Substitutions in a nanobody directed at a NifU C-terminal domain

A protein surface that mixes acidic side chains with exposed hydrophobic ones poses a chemical problem: a binder must cover the nonpolar patches while compensating any charges it removes from water. The site examined here, on the NIF system FeS cluster assembly NifU C-terminal domain-containing protein from Planctomycetia, was such a surface. All structures and outcomes were computed, and experiments might show otherwise.

Target sequence: MSLKERVEHALRVEIAPALLLDGAGIEVLEVEGGIASVRLSGVCAGCPATIMTVLTSLEDELRKKVPEVEILEAVP

Starting nanobody (VHH) sequence: QLQLVESGGGLVQAGGSLRLSCTASGSIYSMGWFRQGPGKEREFVAYIILSRGTIYYADSVKGRFTISRDNAKNTLYLQMNSLKSEDTAVYYCAATGGSDVGHRVWGKGTRVTVSS

Predicted starting complex, target first:
Amino acid sequence: MSLKERVEHALRVEIAPALLLDGAGIEVLEVEGGIASVRLSGVCAGCPATIMTVLTSLEDELRKKVPEVEILEAVP
Amino acid sequence: QLQLVESGGGLVQAGGSLRLSCTASGSIYSMGWFRQGPGKEREFVAYIILSRGTIYYADSVKGRFTISRDNAKNTLYLQMNSLKSEDTAVYYCAATGGSDVGHRVWGKGTRVTVSS
């Protein structure tokens, strides 16, 4: 199983259901050099404090499940 | 398309200092430095996410390396102090920018050799 597939599984199956609202989604775009690049969908674009909190929680949980990843980056 | 030009690599004595530069041709969302030593996988060294202002350092370089940015020149710097032989590597600049989401652009690399 590739590193990207491990990150996708962790985020979609284990982490996002606990941290993201129904209708929200997370797409893994690239995993390279210890950085996972994702796109969030269905989250409140006008709620920057909520977005930062969600990203921090996702990053923390992802690092626990996939320790090869140091950084979670949400791209627009 | 976004392009990155690195400079500043060279030969330096252990304990010495060196500053790397990376100039981007367009707007960036995130940017940073990676390195690949002989026989090793490429690893992150320092990285900044501009929208959040978040800066990350690899544990192996914390306290010795500092990332900084000159917005007017669209340039990212890596100040490397207290260099060790294990810092010998090809150093790559990488960035994401503009509408090129999910696609990290890499520079060609600049070689740093630390002699003991």

Residues were numbered sequentially along each chain, without an antibody numbering scheme. Each variant was made from the running best, initially the starting nanobody.

The first variant was R52Y/R104K. Binder R52, in CDR2, had rested against target M52, while R104, in CDR3, had formed salt bridges with target E30 and E73 and contacted I35 and S37. With both substitutions in place, the binder was predicted to outperform the starting design, and it became the running best. Y52 reached target L55 as well as M52, and K104 kept the arginine's partners while adding a backbone hydrogen bond to target E30. These gains may have outweighed the hydrogen bonds lost by binder Y29 and T96, but neither substitution could be credited alone.

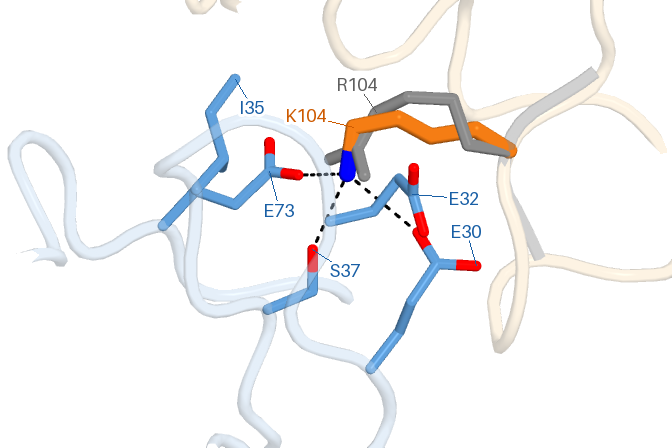
R104K near target E30, I35, S37 and E73, with the old side chain in gray, the new one in orange and target residues in blue. In every panel, a dashed line is a polar contact in that particular model; the text counts only contacts that most of the models share.

Y52R/T96R replaced the tyrosine lying against target M52 and L55 and a CDR3 threonine that only grazed target E73 and V75. In silico, the pair appeared neutral, and it was not retained. R52 formed a salt bridge with target E59, and R96 engaged target E30, S37, E73 and V75. Binder K104 meanwhile lost contacts with target E30, I35 and S37, suggesting that R96 partly took over an existing role.

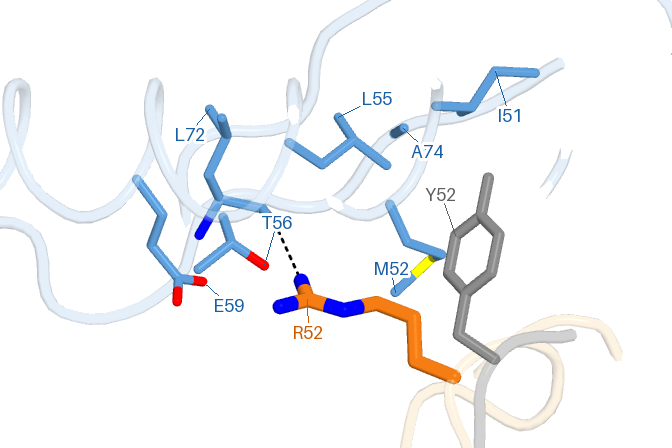
Y52R near target M52, L55, E59 and L72.

In Y56K/H103D, the original Y56, just after CDR2, had hydrogen-bonded to target E59 and leaned on I71, while H103 in CDR3 had brushed target L29 and E30. Predicted affinity fell sharply relative to the running best. No reliable binding pose emerged, so new contacts could not be assigned. Lost aromatic packing or an added carboxylate near target E30 could each have been responsible.

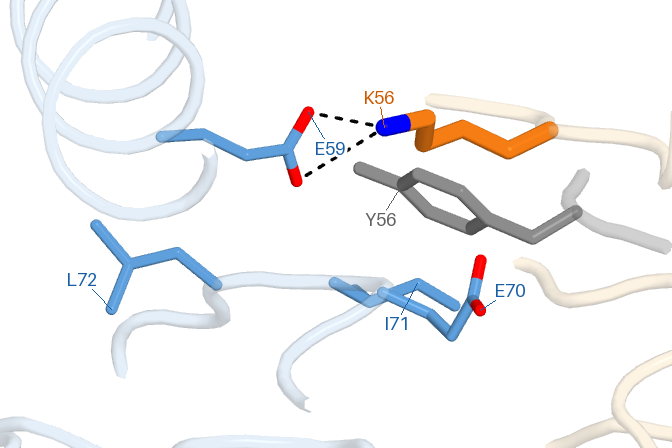
Y56K near target E59, E70, I71 and L72.

Y47F/Y56F removed the hydroxyls from the tyrosines flanking CDR2. Y47 had lain against target I35, I71 and E73 and hydrogen-bonded to E73, while Y56 had contacted target E59 and I71. The pair was expected to weaken binding greatly, and the complex could not be modelled with confidence. Because both rings remained, at least one hydroxyl probably mattered, perhaps as a partner for a partly buried carboxylate.

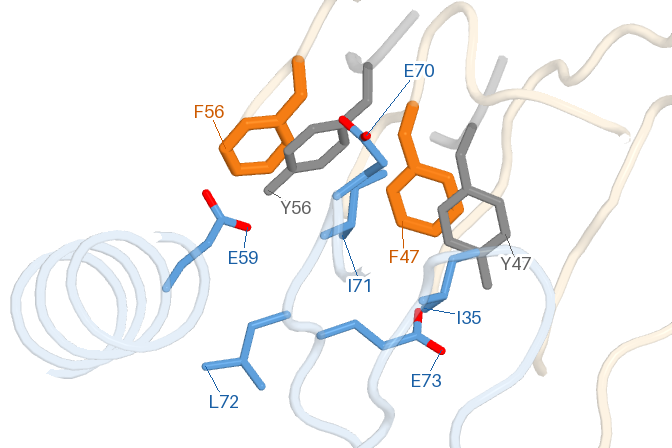
Y47F/Y56F near target I35, E59, I71 and E73.

S30R/Y56P altered a CDR1 serine hydrogen-bonded to target E73 and the tyrosine beside target E59 and I71. In this binder, the substitutions greatly reduced predicted binding and left the pose uncertain. Arginine may have been too bulky for the serine's place, or proline, which lacks a backbone amide hydrogen, may have disturbed the binder's strand.

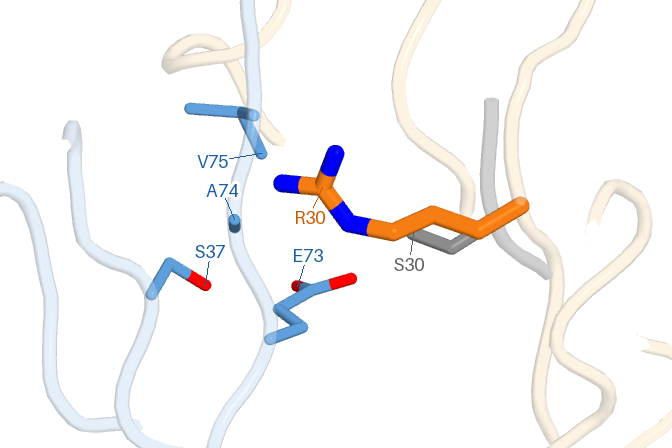
S30R, laid onto the earlier design's pose, near target S37, E73, A74 and V75.

T96R was next made alone, replacing the threonine at the fringe of target E73 and V75. Its affinity was estimated to be close to that of the running best, which stayed unchanged. R96 formed salt bridges with target E30 and E73, hydrogen-bonded to S37 and touched V75. Losses elsewhere may have cancelled the benefit: binder Y47 left target I71, and binder Y56 and K104 gave up hydrogen bonds to target E59 and E30, respectively.

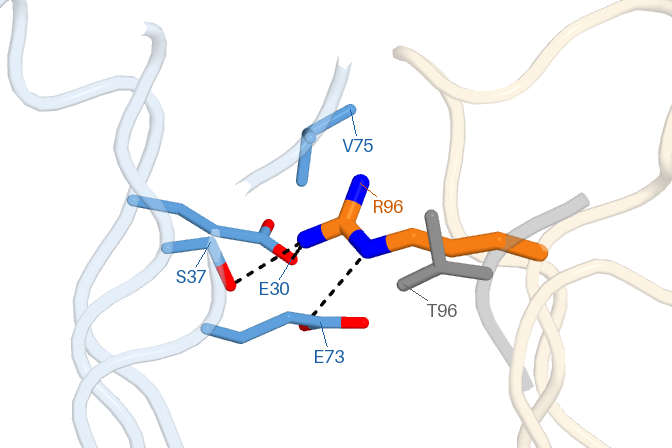
T96R near target E30, S37, E73 and V75.

G102E/K104R changed a CDR3 glycine in marginal contact with target L29 and E30 and the lysine bridging target E30 and E73. With these in place, the binder was predicted to underperform the running best. E102 nevertheless gained a salt bridge with target R39, and R104 still paired with both target glutamates. Binder V101 lost contact with target V75, however, and the backbone hydrogen bond from position 104 disappeared, so the loop may have shifted unfavorably.

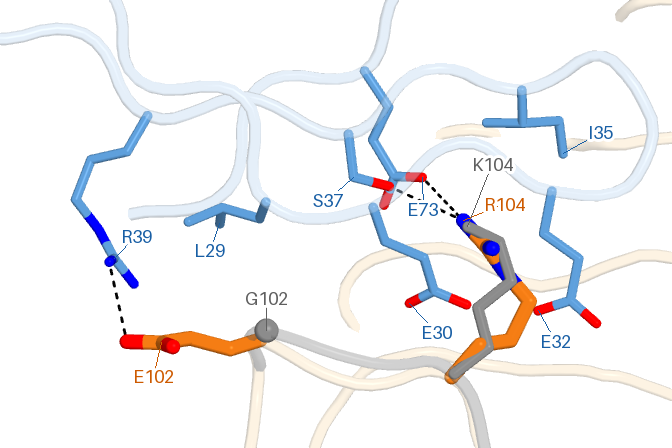
G102E/K104R near target L29, E30, R39 and E73.

Y56E/T96Q replaced the tyrosine contacting target E59 and I71 and the threonine skirting target E73 and V75. Computationally, this appeared to be a large downgrade, with no dependable pose. Exchanging an aromatic ring for a negative charge near target E59 and E70 was a plausible cause, although the glutamine might have contributed.

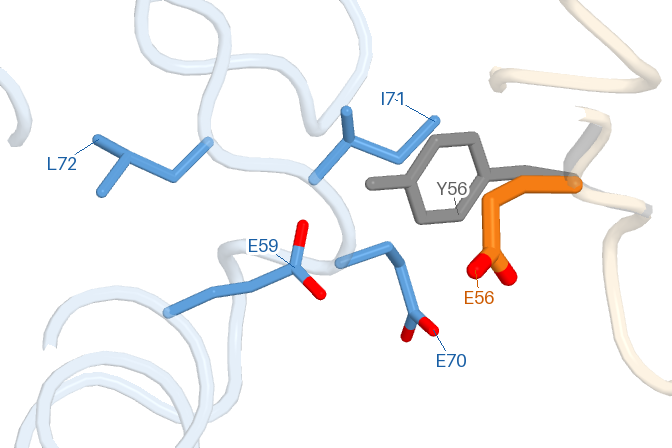
Y56E, laid onto the earlier design's pose, near target E59, E70 and I71.

I49T/Y56M changed a CDR2 isoleucine resting on target E73, together with the same tyrosine beside target E59 and I71. Predicted affinity dropped far below that of the running best, and the binder could not be placed reliably. Flexible methionine may have been a poor replacement for a rigid, hydroxyl-bearing ring. Every variant lacking Y56 had fared badly, although each also carried a second substitution.

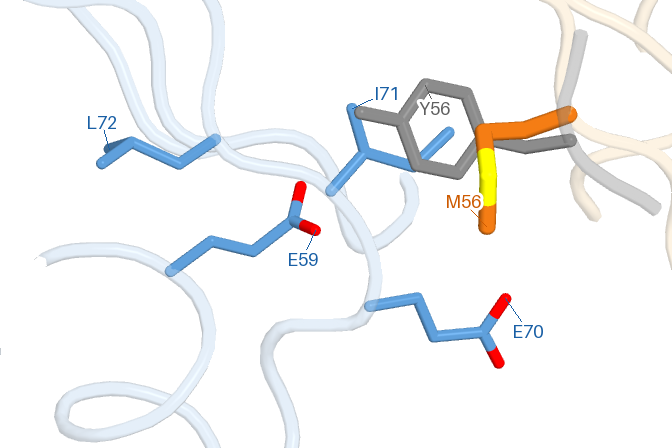
Y56M near target E59, E70, I71 and L72.

T96R/K104R put arginines near both ends of CDR3, where T96 had scarcely reached the target and K104 had engaged target E30, I35, S37 and E73. The pair was expected to strengthen binding and was carried forward as the running best. Both arginines formed salt bridges with target E30 and E73, and R96 also contacted target S37 and V75. Binder Y29 regained its hydrogen bond to target A74, whereas Y56 lost its bond to target E59, and binder D59 approached the like-charged target E70. Since T96R alone had been neutral and K104R had fared worse alongside G102E, the benefit seemed to depend on context, perhaps on two broad guanidinium groups sharing the acidic patch.

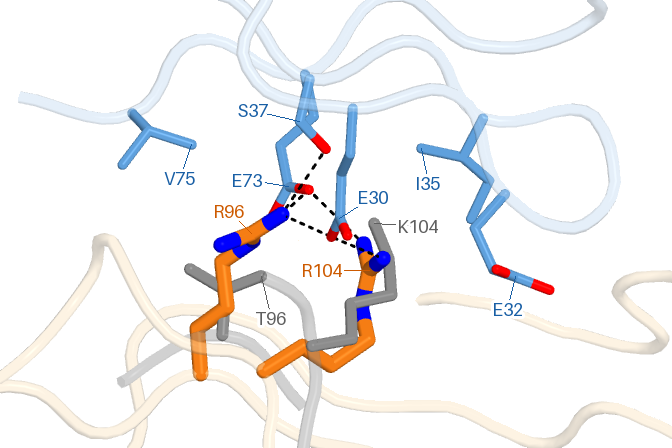
T96R/K104R near target E30, S37, E73 and V75.

S30K/Y52W enlarged the serine bonded to target E73 and the tyrosine that now touched target M52 and hydrogen-bonded to the A74 backbone. In this binder, the pair severely reduced modelled binding and gave no trustworthy pose. Both variants with a long cation at position 30 had fared badly, consistent with limited room there, but the bulk of tryptophan was another possible cause.

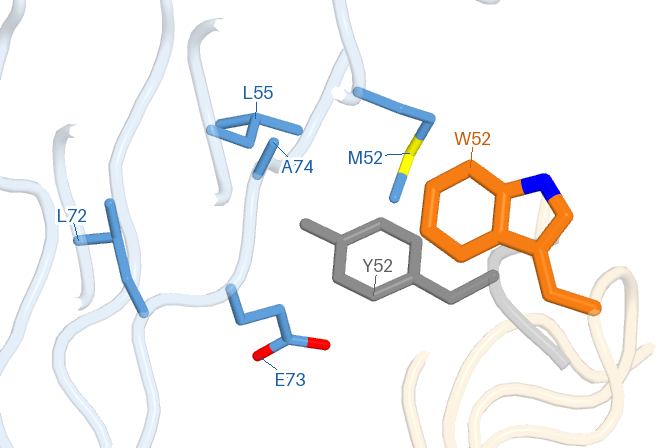
Y52W, laid onto the earlier design's pose, near target M52, L55 and A74.

Y29L replaced a CDR1 tyrosine that had hydrogen-bonded to the backbone of target A74 and lain against P76. Its affinity was estimated to be lower than that of the running best. Leucine still touched target P76 but could not make the hydrogen bond, and binder V101 lost its own contact with that proline. Poorer coverage of the target's C-terminal end probably outweighed the hydrogen bonds recovered by binder Y56 and R104.

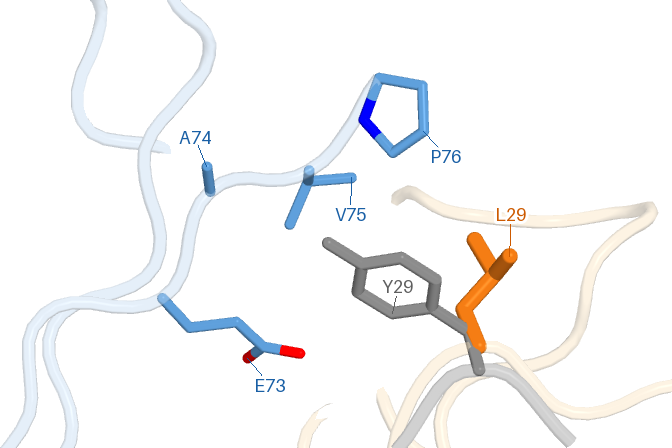
Y29L near target E73, A74, V75 and P76.

M31E/Y52R changed a methionine just after CDR1, which had no persistent target contact, and the tyrosine beside target M52 and A74. With both in place, the binder was predicted to match the running best, and neither was kept. E31 also made no lasting contact, while R52 still lay against target M52. Arginine's aliphatic stem apparently served about as well as the ring.

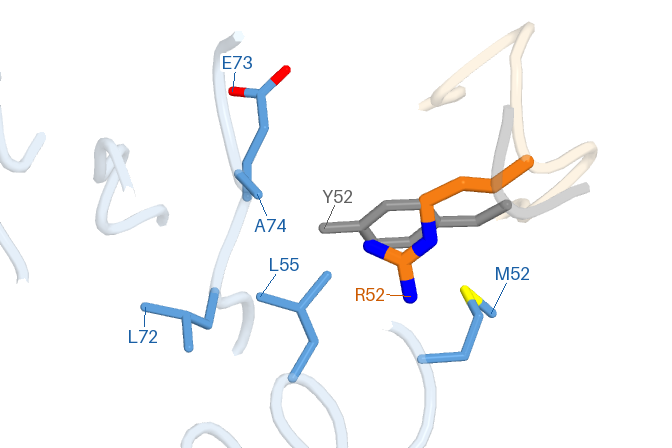
Y52R near target M52, L55, L72 and A74.

G102V/R104D replaced the glycine that now grazed target R39 and V75 and the arginine paired with target E30 and E73. In silico, this appeared to be a severe downgrade, and the pose became uncertain. Aspartate probably repelled the two glutamates that arginine had attracted, although branched valine may also have strained the loop.

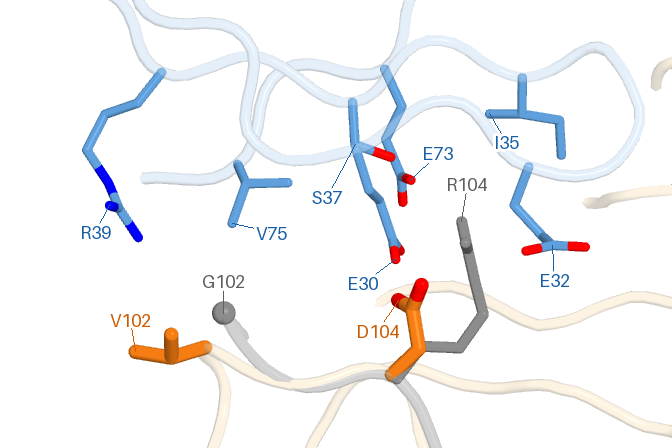
G102V/R104D, laid onto the earlier design's pose, near target E30, R39, E73 and V75.

Y29F/I49N replaced the tyrosine contacting target A74 and P76 and the isoleucine against target E73. Predicted affinity roughly matched that of the running best, which stood. F29 lacked the hydrogen bond but spread over target E73, V75 and P76, while N49 hardly reached target E73. Set beside Y29L, this suggested that the ring at position 29 mattered more than its hydroxyl.

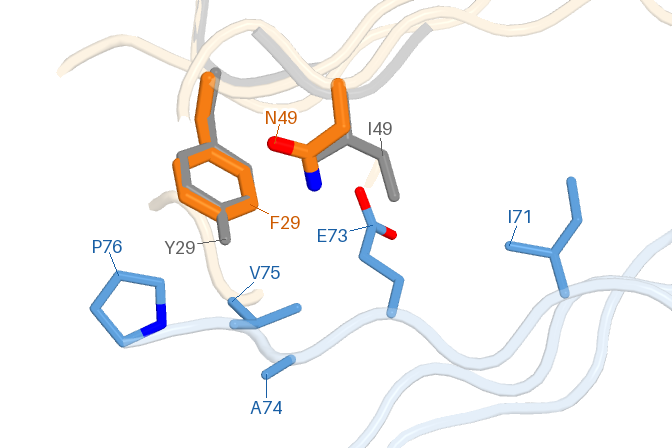
Y29F/I49N near target E73, A74, V75 and P76.

V101P replaced a CDR3 valine that had rested against target V75 and P76. The substitution was expected to strengthen binding, and the variant became the running best. Proline kept both contacts, while binder Y52 gained a hydrogen bond to the backbone of target L72 and binder R104 one to target S37. Its ring may have held the loop in a shape suited to the site.

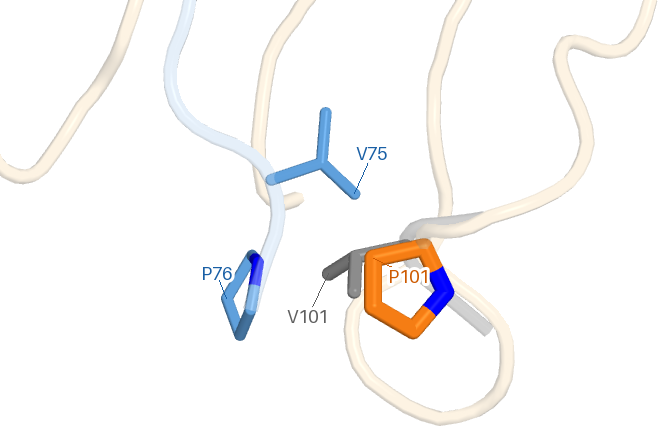
V101P near target V75 and P76.

This variant was the best overall and differed from the starting nanobody by R52Y/T96R/V101P, position 104 having returned to arginine. It was predicted to bind far better than the start, although confidence in its modelled interface was only moderate.

Final sequence: QLQLVESGGGLVQAGGSLRLSCTASGSIYSMGWFRQGPGKEREFVAYIILSYGTIYYADSVKGRFTISRDNAKNTLYLQMNSLKSEDTAVYYCAARGGSDPGHRVWGKGTRVTVSS

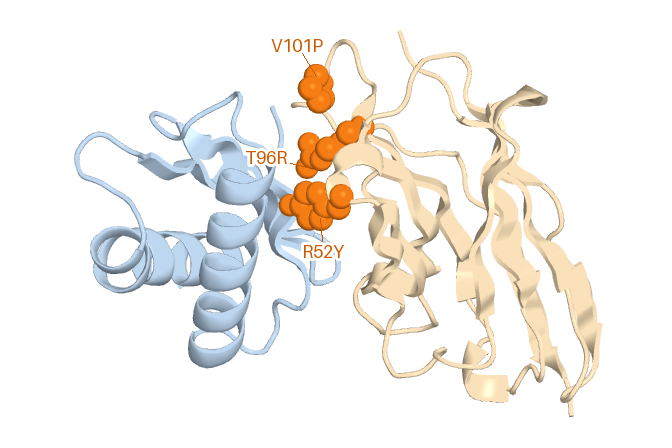
The final complex, with the target in pale blue, the binder in pale orange and the side chains of R52Y/T96R/V101P as orange spheres.

Taken together, the predictions favored paired arginines at binder positions 96 and 104 against target E30 and E73, supported by hydrogen bonds from binder S30 and Y47 to target E73. Around this charged center they favored rings: an aromatic residue at 29 and proline at 101 over target V75 and P76, and tyrosines at 47 and 56 on the patch formed by target I35 and I71. Binder position 52 accepted tyrosine or arginine beside target M52. The untested framework residues F34, R42, F44 and W106 completed the interface, largely around target E32, G33 and I35. The predictions disfavored leucine at 29 and, on the less certain evidence of paired substitutions, replacement of Y47, Y56 or G102, a long cation at 30, tryptophan at 52 and an acidic residue at 103 or 104.